Minibinder mutations against At1g64105

The target is At1g64105, from Brassicaceae.

Target sequence (possibly one domain of the protein): MQAEEIICRVSDEEIIENYLRPKINGETSSIPRYVVELAEELYTVEPWLLPRQTAPILNPGEWFYFGKRNRKYSNLEGVHCEGSWILEDGCIAVLSKETGEEIGGTTRFRYYYRNKGDKESRLKMSNWFMREYRLYYKSRRVFNGRQVFCIITCNDEHFIE

Starting binder: MTFVELVDSAMQSVQDAIELVQSMLVKLYSSSKLAKKLEEIKKKLVAILEELEEIKNEYIKSQ

A model of the two together, with the target as the first chain:
Amino acid sequence: MQAEEIICRVSDEEIIENYLRPKINGETSSIPRYVVELAEELYTVEPWLLPRQTAPILNPGEWFYFGKRNRKYSNLEGVHCEGSWILEDGCIAVLSKETGEEIGGTTRFRYYYRNKGDKESRLKMSNWFMREYRLYYKSRRVFNGRQVFCIITCNDEHFIE
Amino acid sequence: MTFVELVDSAMQSVQDAIELVQSMLVKLYSSSKLAKKLEEIKKKLVAILEELEEIKNEYIKSQ
Repeated sequence: MQAEEIICRVSDEEIIENYLRPKINGETSSIPRYVVELAEELYTVEPWLLPRQTAPILNPGEWFYFGKRNRKYSNLEGVHCEGSWILEDGCIAVLSKETGEEIGGTTRFRYYYRNKGDKESRLKMSNWFMREYRLYYKSRRVFNGRQVFCIITCNDEHFIE
Repeated sequence: MTFVELVDSAMQSVQDAIELVQSMLVKLYSSSKLAKKLEEIKKKLVAILEELEEIKNEYIKSQ
């Protein structure tokens, strides 16, 4: 059972310090090839249609992305369905082990969807999750307020190699 | 805090509220009276977010 809690082999702090901060600072030469670089399509495309890269550091059914937060919060019309990333867990501060300072935040979402034309029903839960990381800026500088790092996961064996 | 940092903080608070409203909406049928009220609230929050961004941009341009 500890395997599920060790699924992410990169800590929250490492994600912020080794991926997100360098990206925001323009240090893109250090970005590994297994991180897929997207913009708003991270949020607007059905997750099963997103490009995916694997690497030994990633767990099966786990994918790393850069993206840009989309300011439009309506259900998005995709190719096959309309859907939305819906808050599962509220934002949790990520702390620097060195200083104890809050360096960013992480939020978990679940993808909800419904078939096109079925606007009267509730959105259904999918097996797709997103853990979103943002550089935290309470009383601090934020150079790119929309830049995020996301871990997308799926529990469906069909997508796990 | 700088003016821009204050605006960014306010925008983040509005974005958080929008996300919570979306979470409320998934618990309702879209045709329900309550869902329609929440959709209108969401539209107002999005409009506020846009206005805050305009204020930020105007401030930056004036500097």

Every structure here is computed, and every outcome is a prediction from scoring a modeled interface, not a measurement.

1. What happens with threonine in place of Ser23, a residue on the binder's first helix that grazes the target's Ile86 and Leu87? Prediction: The candidate is inferior by the score, so the starting design remains the incumbent, the best so far. No reliable bound structure emerges. Adding bulk while keeping a hydroxyl may suit these nonpolar neighbors poorly.

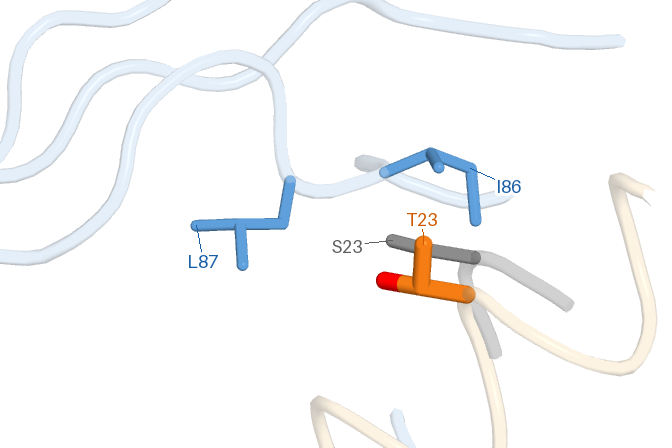
Threonine (orange) in place of Ser23 (gray), with the target's Ile86 and Leu87 in blue. Only one of the repeated predictions is pictured each time, with dashes for its possible hydrogen bonds; the text counts only contacts that most of the models share.

2. Asp8, on the binder's first helix, has no steady partner on the target. How does isoleucine in its place fare? Prediction: The mutation is expected to hurt and is dropped. The binder cannot be placed with confidence. No lost contact explains this, though the negative charge may matter at a distance.

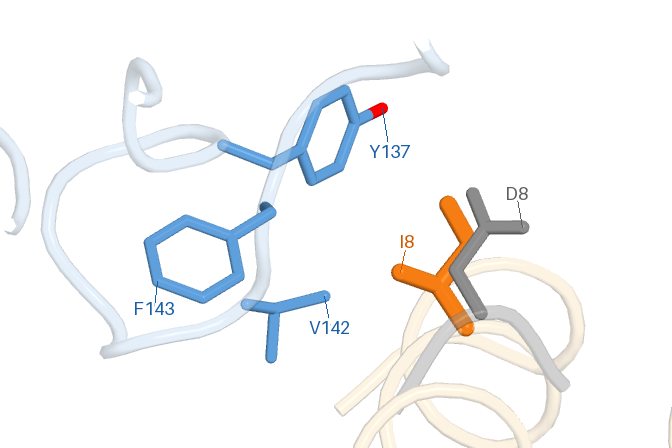
Isoleucine in place of Asp8, with the target's Tyr137, Val142 and Phe143.

3. On the first helix, Gln22 rests against the target's Tyr73 and hydrogen-bonds to its backbone. What does phenylalanine in place of Gln22 do? Prediction: Predicted binding is reduced, and the incumbent stays. The modeled complex is uncertain, but phenylalanine's side chain cannot make that hydrogen bond, which is a likely cost.

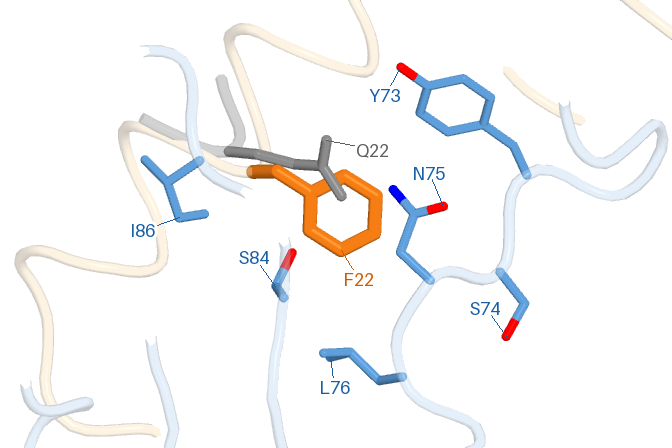
Phenylalanine in place of Gln22, with target residues including Tyr73, Ser84 and Ile86.

4. The binder's Glu19 forms a salt bridge with the target's Arg69 and leans on its Phe109, while Ser23, one turn along, grazes the target's Ile86 and Leu87. What follows from leucine in place of Glu19 plus arginine in place of Ser23? Prediction: The predicted effect is negative, and neither is kept. No dependable binding arrangement is found. Removing an acid and adding a base near a target arginine could be unfavorable, but the two effects cannot be separated.

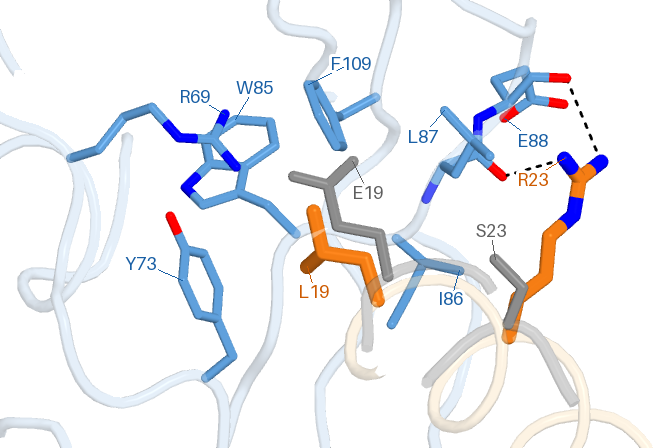
Leucine in place of Glu19 and arginine in place of Ser23, with target residues including Arg69, Ile86, Leu87 and Phe109.

5. Early in the first helix, Glu5 just reaches the target's Arg140. How does aspartate in place of Glu5 compare? Prediction: It is predicted to diminish binding and is set aside. The binder's placement becomes uncertain. Aspartate keeps the charge but is one carbon shorter, so reach may matter here.

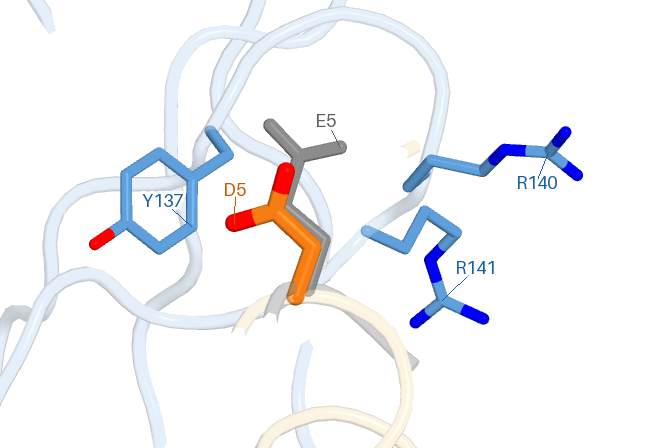
Aspartate in place of Glu5, with the target's Tyr137, Arg140 and Arg141.

6. Ser30, in the binder's loop, hydrogen-bonds to the backbone of the target's Lys119, and Glu53, on the second helix, lies against the target's Arg71 in a salt bridge. What about aspartate in place of Ser30 together with serine in place of Glu53? Prediction: By the score, this pair is inferior, and the incumbent holds. There is no trustworthy structure to inspect. Losing either polar contact might be responsible.

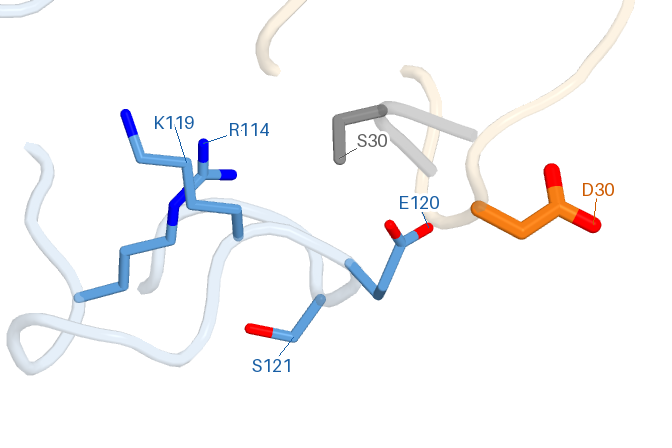
Aspartate in place of Ser30, overlaid on the earlier design's pose, with the target's Arg114, Lys119, Glu120 and Ser121.

7. What is the effect of phenylalanine in place of Leu49, a second-helix residue in marginal contact with the target's Tyr73? Prediction: The mutation is expected to hurt, so leucine stays. The model settles on no convincing complex. A larger nonpolar side chain may be a poor match for this arginine-rich part of the target.

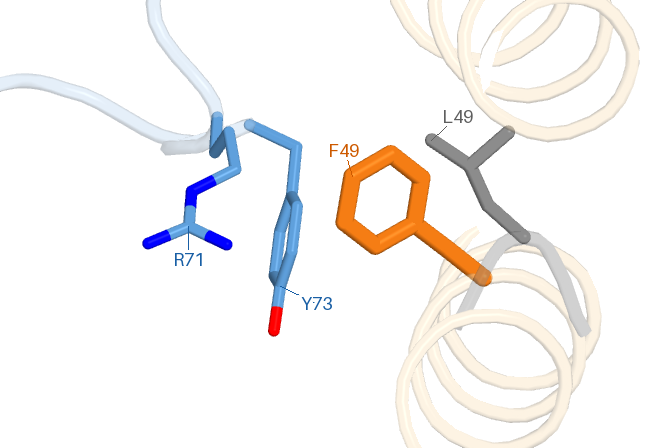
Phenylalanine in place of Leu49, with the target's Arg71 and Tyr73.

8. The binder's Asp8 still lacks a consistent target contact. How does phenylalanine in its place perform? Prediction: Predicted binding is reduced, and the candidate is discarded. Its bound position is unresolved. Since a branched and an aromatic side chain both fare worse, loss of the carboxylate is a plausible common cause.

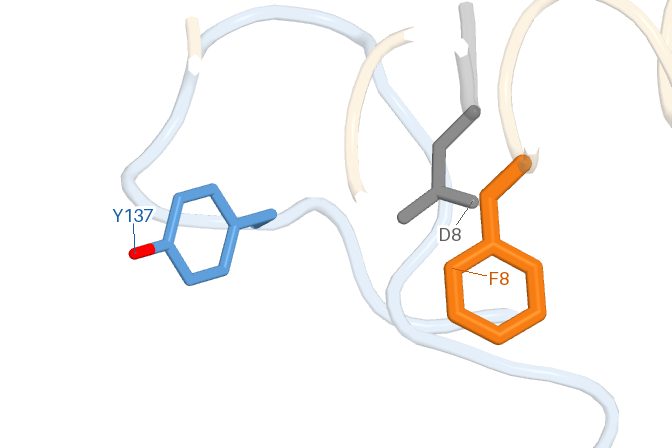
Phenylalanine in place of Asp8, with the target's Tyr137.

9. The binder's Glu19 pairs with the target's Arg69 and touches its Phe109, while the binder's Leu49 skims the target's Tyr73. What comes of aspartate in place of both Glu19 and Leu49? Prediction: The candidate is superior by the score and becomes the incumbent. Asp19 keeps both contacts, and Asp49 has no steady partner. The binder's Gln15 and Gln22 gain hydrogen bonds to the target's Arg69 and Ser84, respectively, while its Ile18 leaves the target's Tyr73. A shorter acid or the added negative charge may seat the binder better, but neither mutation can be credited alone.

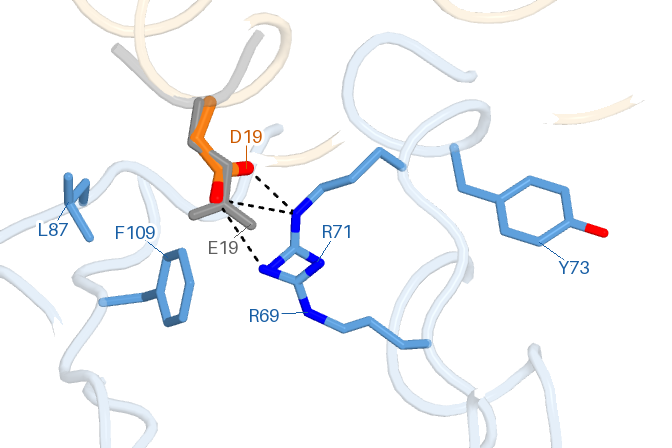
Aspartate in place of Glu19, with target residues including Arg69, Arg71 and Phe109.

10. In this incumbent, the second helix's Glu53 makes no stable contact with the target. What does tyrosine in place of Glu53 bring? Prediction: The predicted effect is strongly negative, and glutamate is retained. The complex cannot be modeled reliably. Direct contacts do not explain so large a drop, though the acid may be attracted to nearby target arginines without a fixed pairing.

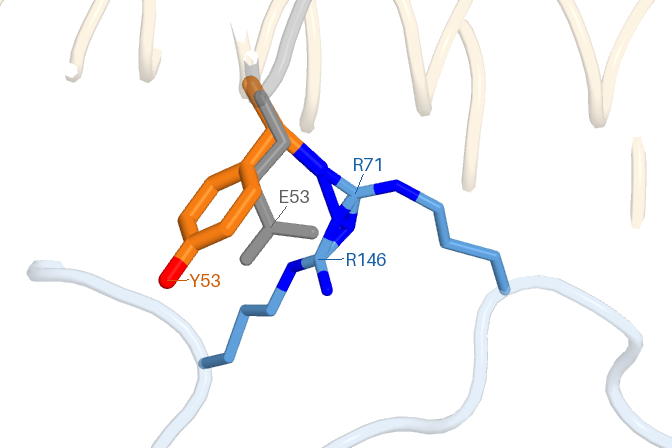
Tyrosine in place of Glu53, with the target's Arg71 and Arg146.

11. Late in the first helix, Lys27 brushes the target's Arg122. What results from aspartate in place of Lys27? Prediction: It is predicted to boost binding and is carried forward. Asp27 also only brushes that arginine. Elsewhere, the binder's Gln15 gains a hydrogen bond to the target's Arg134, and the binder's Tyr29 settles against the target's Glu120 and Ser121. Reversing the charge probably relieves repulsion, even without a salt bridge.

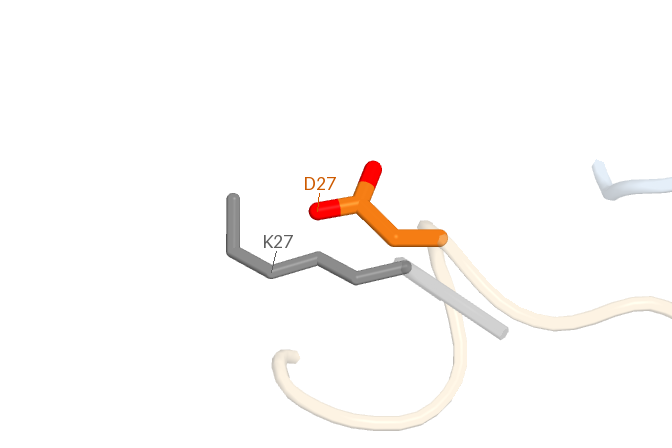
Aspartate in place of Lys27, with no target residue near enough to be drawn.

12. On the second helix, Asp49 now forms a salt bridge with the target's Arg146. How does glutamine in place of Asp49 fare? Prediction: Predicted binding is greatly reduced, so aspartate stays. No credible bound arrangement appears. A neutral amide cannot replace an ion pair, and the result with phenylalanine also fits a preference for negative charge here.

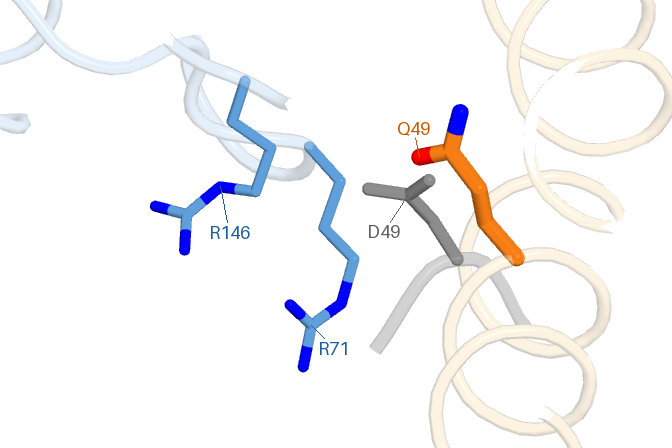
Glutamine in place of Asp49, with the target's Arg71 and Arg146.

13. What happens with alanine in place of the binder's Ser23, which still lightly touches the target's Ile86 and Leu87? Prediction: Predicted binding is essentially unchanged, and the incumbent stands. Ala23 grazes only Ile86, and the binder's Tyr29 loses contact with the target's Ser121. The serine hydroxyl seems to contribute little.

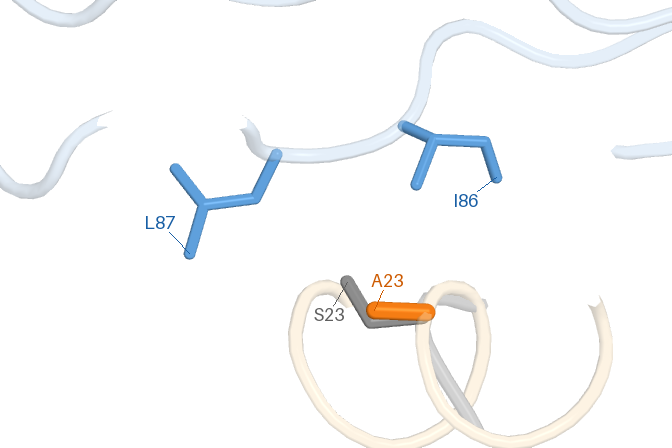
Alanine in place of Ser23, with the target's Ile86 and Leu87.

14. Midway along the first helix, Gln15 hydrogen-bonds to the target's Arg69 and Arg134. What does aspartate in place of Gln15 do? Prediction: The candidate is about level by the score and is not adopted. Asp15 forms a salt bridge with the target's Arg69 and rests on its Arg71. However, the binder's Asp19 loses its own bridge to Arg69, and the binder's Gln12 loses a hydrogen bond to the backbone of the target's Phe143. The gains and losses appear to cancel.

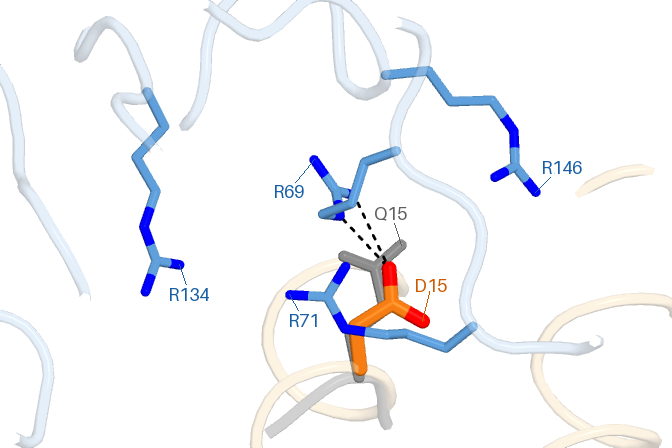
Aspartate in place of Gln15, with the target's Arg69, Arg71, Arg134 and Arg146.

15. The binder's loop residue Ser30 hydrogen-bonds to the backbone of the target's Lys119. How does proline in its place compare? Prediction: The mutation is expected to help and joins the incumbent. Pro30 gives up the hydrogen bond and nestles against the target's Glu120 and Ser121, contacts that the binder's Tyr29 relinquishes. Proline's ring restricts the backbone and may hold the loop in a shape that fits the target.

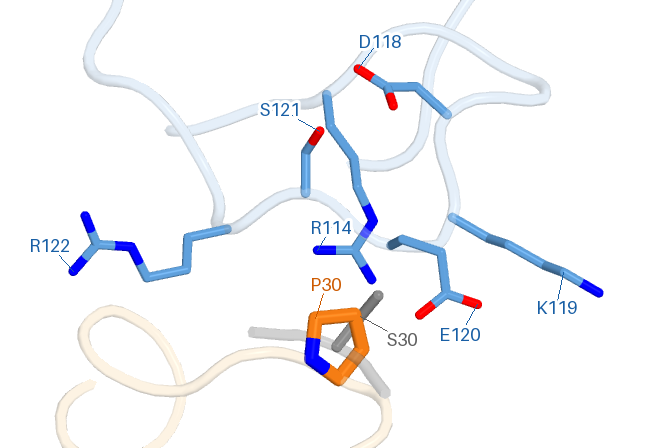
Proline in place of Ser30, with target residues including Lys119, Glu120 and Ser121.

16. On the first helix, Gln12 lies against the target's Phe143 and hydrogen-bonds to its backbone. What follows from tyrosine in place of Gln12? Prediction: The predicted effect is negative, and glutamine remains. Tyr12 instead meets the target's Arg134 and Tyr136. The binder's Asp16, Ile18 and Asp19 gain contacts with the target's Arg134, Tyr73 and Phe109, respectively. Meanwhile, the binder's Glu5 loses a salt bridge to the target's Arg140, and the binder's Asp8 parts from the target's Tyr137. The bulky ring may dislodge the start of the helix, outweighing those gains.

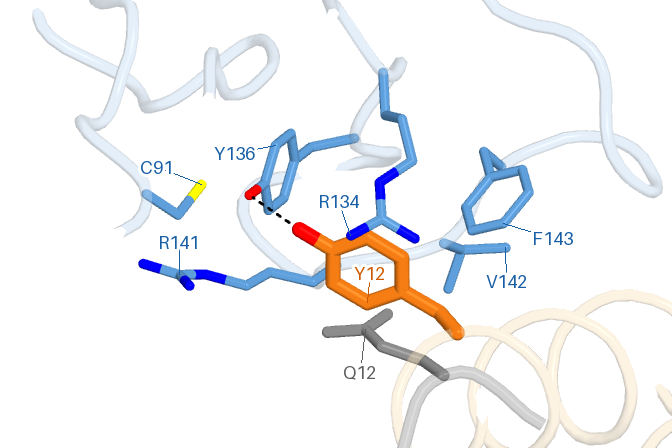
Tyrosine in place of Gln12, with target residues including Arg134, Tyr136 and Phe143.

17. What about phenylalanine in place of Tyr29, a binder loop residue that leans on the target's Arg122? Prediction: It is predicted to diminish binding and is not kept. Phe29 preserves that contact, and the binder's Glu53 gains a salt bridge to the target's Arg71. Yet the binder's Ile18 and Asp19 lose that same arginine, and its Asp8 loses a hydrogen bond to the backbone of the target's Gly145. The hydroxyl may influence how the binder sits, but local contacts do not show how.

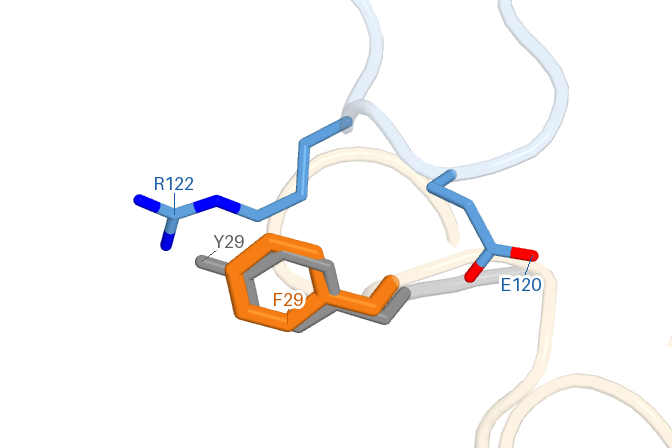
Phenylalanine in place of Tyr29, with the target's Glu120 and Arg122.

18. The binder's Ser23 remains in glancing contact with the target's Ile86 and Leu87. What is the effect of valine in its place? Prediction: Predicted binding is improved, and the candidate becomes the incumbent. Val23 presses against Leu87, plausibly covering nonpolar surface that serine and alanine scarcely reach. Threonine has a similar shape but a hydroxyl where valine has a methyl, which may explain their difference, although it was tried in an earlier incumbent.

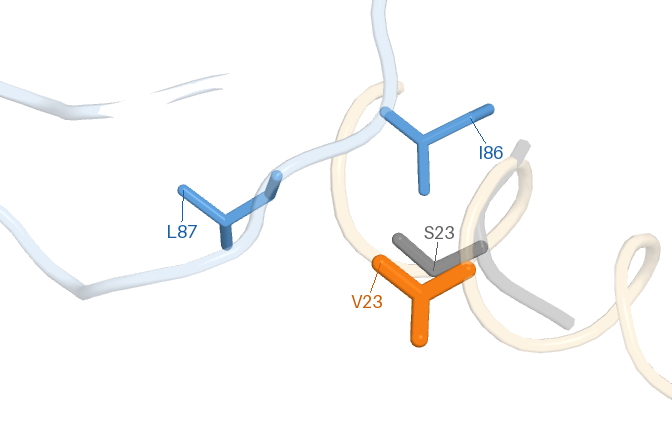
Valine in place of Ser23, with the target's Ile86 and Leu87.

The best design overall is candidate 18, which is far superior to the start by the score and has a confidently modeled interface. It carries aspartate in place of Glu19, Lys27 and Leu49, valine in place of Ser23, and proline in place of Ser30.

Final binder: MTFVELVDSAMQSVQDAIDLVQVMLVDLYPSSKLAKKLEEIKKKLVAIDEELEEIKNEYIKSQ

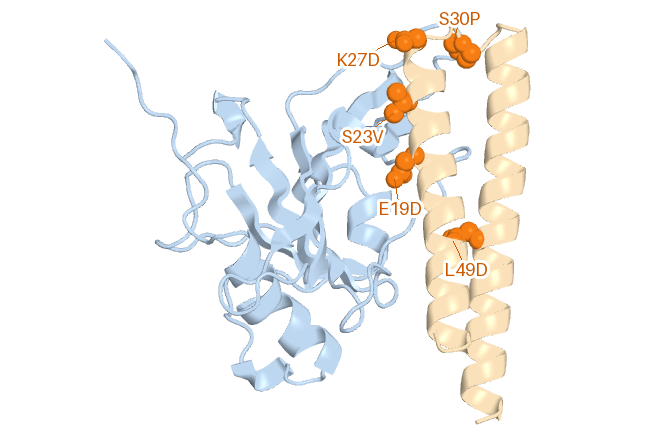
The whole final complex, with the target pale blue, the binder pale orange and side chains that differ from the start as orange spheres.

The predictions favor an acidic binder facing this target's many basic residues. In the final model, the binder's Glu5 pairs with the target's Arg140, Asp19 with its Arg69 and Arg71, Glu50 with its Lys72, and Glu53 with its Arg146. Aspartate is also favored at binder positions 27 and 49, although neither holds a firm contact in that model.

Hydrogen-bonding side chains suit the first helix: Asp8 reaches the target's Tyr137 and Gly145, Gln15 its Arg69 and Arg134, and Gln22 its Arg71, while Gln12 lies on its Phe143. Compact nonpolar residues suit the target's strands, with Val23 on its Leu87 and Val26 on its Ile86 and Tyr112. In the binder's loop, Tyr29 and Pro30 are favored against the target's stretch from Glu120 to Arg122.

On the binder, the predictions argue against removing the acids at positions 8, 49 and 53, shortening Glu5, putting aromatic rings at 12 or 22, using threonine at 23, or stripping the hydroxyl from Tyr29.